# Designing a nanobody against pseudoazurin

Pseudoazurin is a small copper-containing electron carrier, here from Alphaproteobacteria.

Target sequence: MKYVIISFMSFMFTLAGFSAEIVIDMLNKRDDGQRMVYSKDVANIAVGDTIKWVPKDGGHNVEFIAGPSGFELPPKSYINKEVAIKFDIPGIYLYVCSPHSIMGMIGLVVVGDDISNKNSISGVDIGGKGSRKLKALLSNL

Starting nanobody (VHH, 114 residues): QVQLVESGGGLVQVGGSLRLSCVVSGSFDDDSLLGWYRQAPGKRREMVADIFGDGETEYAGSVKGRFTISRDNAKKTSYLQMNNVKPEDTGVYYCRLLDVFEYWGQGTQVTVSS

Structure prediction before any mutation:
Amino acid sequence: MKYVIISFMSFMFTLAGFSAEIVIDMLNKRDDGQRMVYSKDVANIAVGDTIKWVPKDGGHNVEFIAGPSGFELPPKSYINKEVAIKFDIPGIYLYVCSPHSIMGMIGLVVVGDDISNKNSISGVDIGGKGSRKLKALLSNL
Amino acid sequence: QVQLVESGGGLVQVGGSLRLSCVVSGSFDDDSLLGWYRQAPGKRREMVADIFGDGETEYAGSVKGRFTISRDNAKKTSYLQMNNVKPEDTGVYYCRLLDVFEYWGQGTQVTVSS
């Protein structure tokens, strides 16, 4: 009698992590009536996701002002340039439109549901309507 | 096409008053930011006052309590009322409009004499 050894090769299936691209438009006016504004005030994304800022209207850029420890602030973008940033560090990131921050053109990115650096972000003084909007946005986190 | 024209500059005695006007021609949104900046000889241009579309104002510390910015959107005009002027208020005063883009006037000279 011949023994047949059937070797089952265990396939370890590793699911590749999904990363998403989130689009944020730079706008002169939004449907809620705000002027000089990003299409999203707060973007909640996963670690490893990318945000792409699209200049749907002219005259705007992206300037990061603050973020979690370990985030190196990129150079501010040129006016009317599309920007894409991948987010690998959890936490809250604050960005503005350089010419319009005083008018309230600001945004937050919350990566990985991490709001542990909220107090650090709240200490930033943007000026004008930007500072008031920042306070309002943080109060809802 | 947007243009800003300042007027009302000139010679004023220490402790005196002067009113500057800035008329905007062309496209004007009531929600734009209007402001006054100044530049003294050998110094950088500095903010003096800003007025937002909702009427909120901000002032440089050196002029707070002495200067008042106001706007009349129907006339497309901003005003800077300068009271109790000091020698350090001498300079060229520029009107600024910020909307999608930034616009500046040509400037008007203010000279405070003793």

The target site comprises loop residues N28, R35, M36, G58, G59, P99, H100 and G128, and helical residues I102, M103, K129 and R132. Numbering runs sequentially along each chain, without an antibody scheme. All structures and effects on binding below are computed rather than measured. Each mutant is compared with the parent sequence, the best design up to that point.

## 1. D29Y, S32G, F52A

Together, D29Y, S32G and F52A bring a large predicted loss. In the parent sequence, D29 in CDR1 forms a salt bridge with target R35, S32 lies at the interface's edge, and F52 in CDR2 rests against target I102, G128 and K129. The mutant cannot be placed reliably. Losing the ring or the charge could explain this, but no swap is isolated.

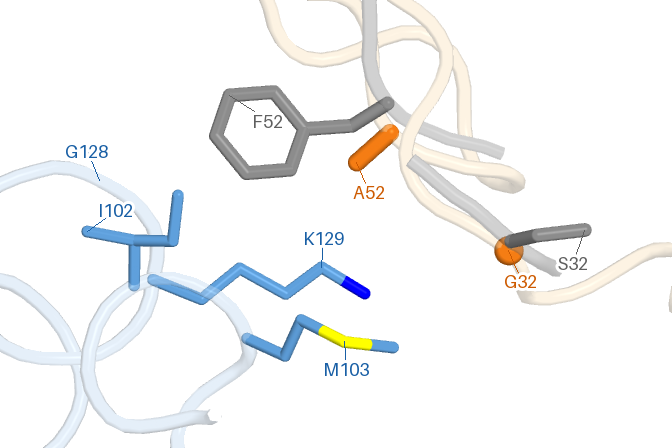
F52A and S32G near target I102, M103, G128 and K129, with old side chains gray, new ones orange and target residues blue. Here and below, any dashes link polar atoms that lie close in one sampled model; some don't hold up in repeat predictions, and the text doesn't count them.

## 2. D29R, D50P, L98Y

The combination D29R, D50P and L98Y is predicted to be very harmful, and its binding geometry is uncertain. Arginine may repel target R35, proline may distort CDR2, and tyrosine may fit poorly where L98 meets target H100 and M103.

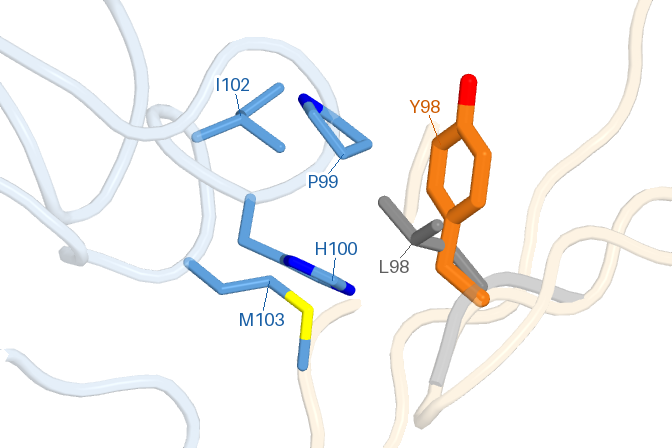
L98Y, overlaid on the parent pose, beside target P99, H100, I102 and M103.

## 3. D54Q, D99W, V100S

With D54Q, D99W and V100S, predicted affinity is lower. In CDR3, W99 gains packing against target R35, M36 and M103, while S100 hydrogen-bonds to target N28 and the G58 backbone. However, the salt bridges from binder positions 54 and 99 to target K129 and R35 disappear, as do valine's contacts. The new interactions apparently fail to compensate.

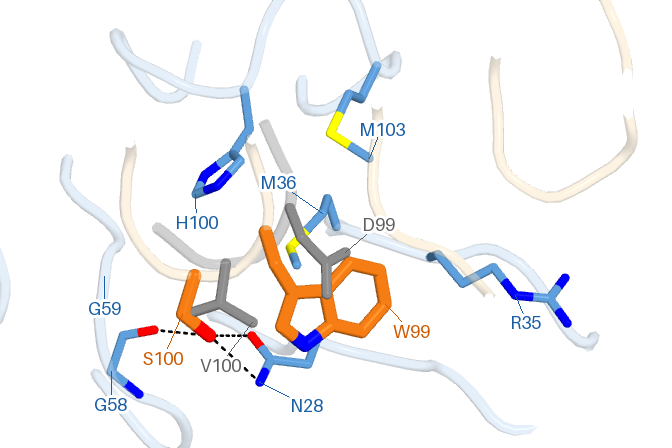
D99W and V100S among target N28, R35, M36, G58, H100 and M103.

## 4. D31W, E56D, D99E

Making D31W, E56D and D99E gives a predicted gain, and this mutant becomes the parent sequence. Where D31 in CDR1 only grazes the target, W31 lies against its R35, M36 and M103. Binder D56 pairs with both target K129 and R132, whereas E56 reaches only R132. Better burial and charge pairing plausibly outweigh two losses: the salt bridge from binder position 99 to target R35, and binder E58's hydrogen bond to target G128.

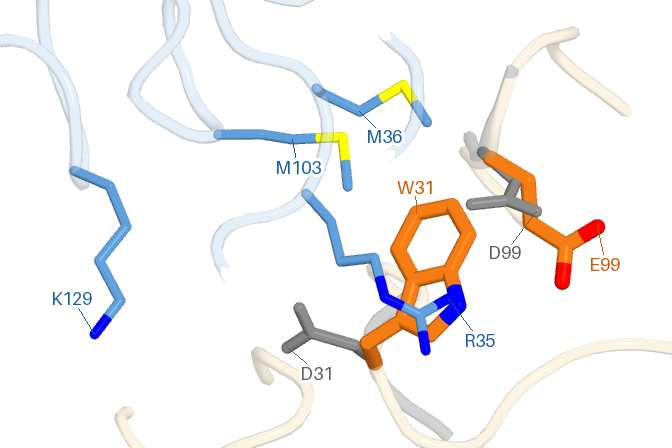
D99E and D31W with target R35, M36, M103 and K129.

## 5. W31Y

W31Y is predicted to impair binding severely. Tyrosine still contacts target R35 but loses M36 and M103. Aromatic character alone seems insufficient; the larger indole probably matters because it covers both methionines.

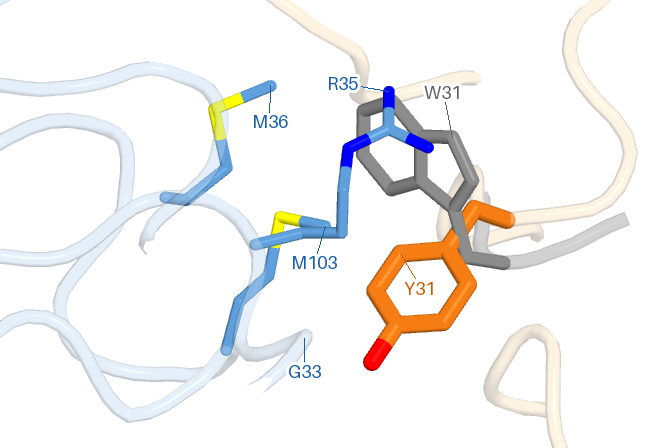
W31Y beside target G33, R35, M36 and M103.

## 6. D29E

D29E is superior by the score and joins the parent sequence. In this background neither aspartate nor glutamate keeps a stable contact with the target, so the contacts do not explain the gain.

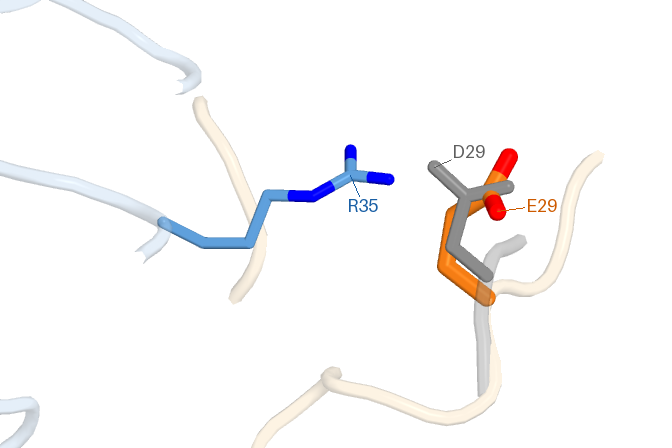
D29E with target R35.

## 7. W31D

Predicted affinity is much lower after the reversion W31D. Aspartate forms a salt bridge with target R35, and binder E29 now touches that arginine too, but position 31 no longer packs against target M36 and M103. As with tyrosine, uncovering the methionines is the likely cost, and an added ion pair does not repay it.

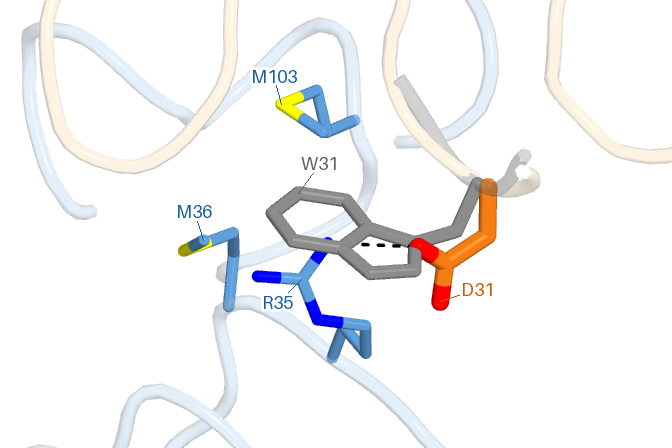
W31D beside target R35, M36 and M103.

## 8. D56Y

The single swap D56Y causes a large predicted loss. Binder D56 bridges target K129 and R132, and with tyrosine there, no dependable arrangement of the complex emerges. A bulky, neutral ring presumably cannot replace a compact carboxylate between two positive charges.

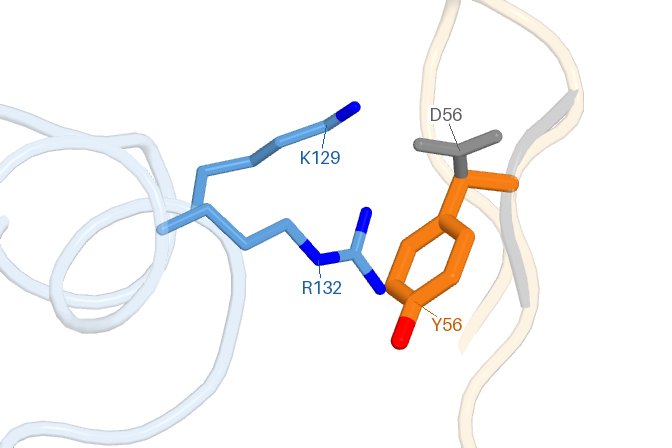
D56Y, overlaid on the parent pose, with target K129 and R132.

## 9. W31D, D56E, L98K

The mutant carrying W31D, D56E and L98K is far inferior by the score. Position 31 again loses the methionines, E56 touches target R132 without a salt bridge, and binder D54 loses its pairing with target K129. Binder K98 trades packing against target H100 for contact with I102 and a hydrogen bond to the P99 backbone. Since W31D alone produces a large loss, the lysine's own effect remains unknown.

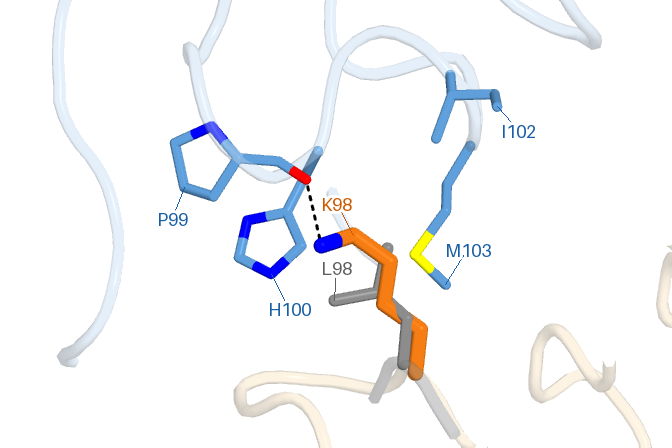
L98K among target P99, H100, I102 and M103.

## 10. D56L, L98F, E99G

Combining D56L, L98F and E99G is predicted to be strongly harmful, and leaves the nanobody without a reliable placement. Leucine removes the charge facing target K129 and R132, as tyrosine does in mutant 8. Phenylalanine might also crowd target H100 and M103, while glycine might loosen CDR3.

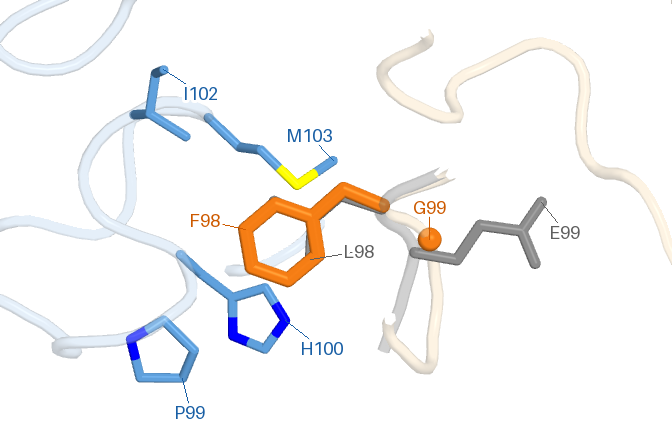
L98F and E99G, overlaid on the parent pose, near target P99, H100, I102 and M103.

## 11. E58N

A large predicted loss follows from E58N. In the current parent sequence, E58 in CDR2 again hydrogen-bonds to the backbone of target G128 and also pairs with R132. Asparagine only brushes them. Nearby, binder F52 loses contact with target G128 and binder D56 loses its salt bridge to K129, suggesting that this acid helps seat the whole loop.

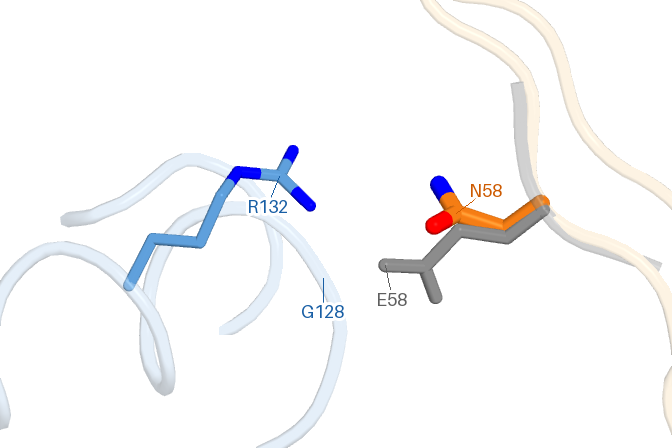
E58N with target G128 and R132.

## 12. F52W, E99F, V100H

F52W, E99F and V100H together are predicted to impair binding greatly. Binder W52 hydrogen-bonds to the backbone of target I102 instead of packing against that residue. Both CDR3 backbone bonds to target H100 persist, and the new binder histidine adds a hydrogen bond to target N28. With so much retained, the contacts offer no clear explanation, although three larger side chains may strain the fit.

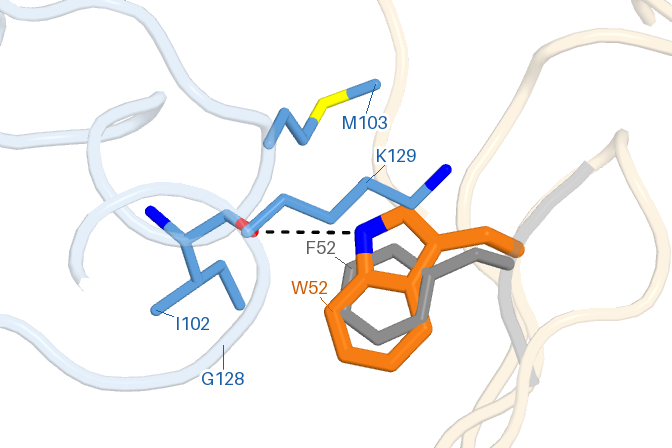
F52W beside target I102, M103, G128 and K129.

## 13. D54S

D54S leaves predicted affinity far lower. Serine cannot reproduce aspartate's salt bridge to target K129, and the mutant's position on the target becomes uncertain. This points to a need for negative charge here, consistent with the loss in mutant 3, which includes D54Q.

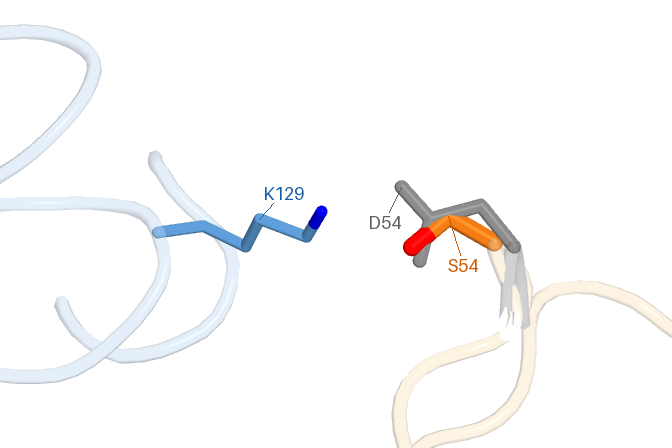
D54S, overlaid on the parent pose, with target K129.

## 14. E58D

E58D is predicted to be helpful and is carried forward. Aspartate keeps the salt bridge to target R132 while giving up the hydrogen bond to target G128. Comparison with the similarly sized but neutral asparagine suggests that charge is the key property. Why the shorter acid surpasses glutamate is not evident from the contacts.

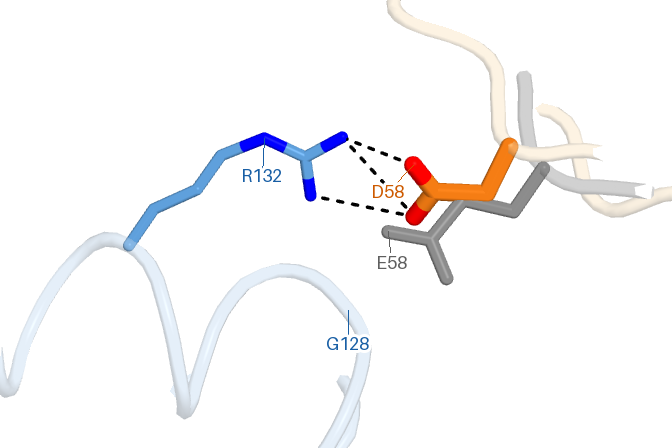
E58D with target G128 and R132.

## 15. E99D

E99D is predicted to be harmless but offers no clear gain, so the parent sequence keeps E99. Either acid hydrogen-bonds to target H100 through the backbone, an interaction that need not depend on side-chain length. This suggests that D99E contributes little to the gain in mutant 4.

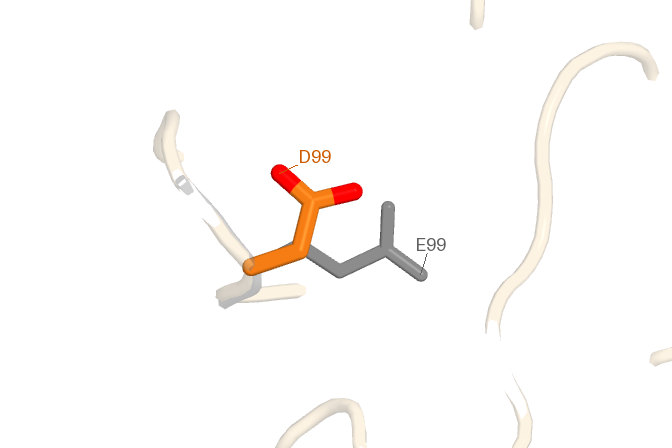
E99D, with no target residue near enough to be drawn.

## The final design

The best design carries D29E, D31W, E56D, E58D and D99E. It is far superior to the start by the score, and its interface is predicted with confidence.

Final sequence: QVQLVESGGGLVQVGGSLRLSCVVSGSFEDWSLLGWYRQAPGKRREMVADIFGDGDTDYAGSVKGRFTISRDNAKKTSYLQMNNVKPEDTGVYYCRLLEVFEYWGQGTQVTVSS

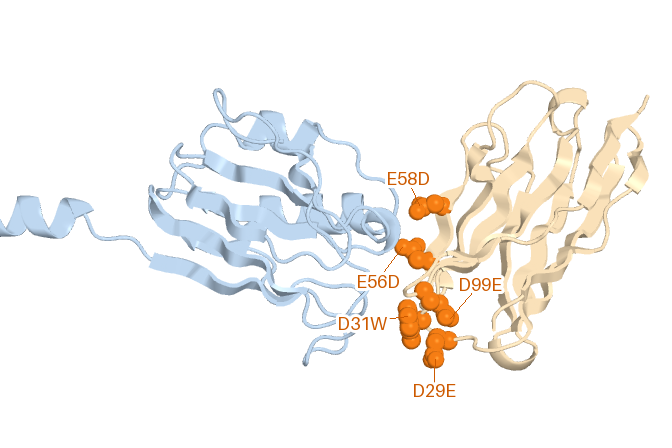
The final complex, with the target pale blue, the binder pale orange and side chains that differ from the start as orange spheres.

## What pseudoazurin wants from a binder

The predictions favor a hydrophobic patch beside an acidic cluster. Tryptophan at binder position 31 covers target R35, M36 and M103. Binder L33, F52, L98 and V100 extend the packing across target M36, H100, I102, M103, G128 and K129, although none is tested by a single swap. In CDR2, aspartates at 54, 56 and 58 complement target K129 and R132. Binder position 99 bonds through its backbone and accepts either acid, while glutamate is favored over aspartate at 29 for no visible reason.

The predictions argue against replacing W31 with side chains that miss the methionines, neutralizing any of those three CDR2 acids, or assuming that an extra hydrogen bond or salt bridge will make up for lost packing.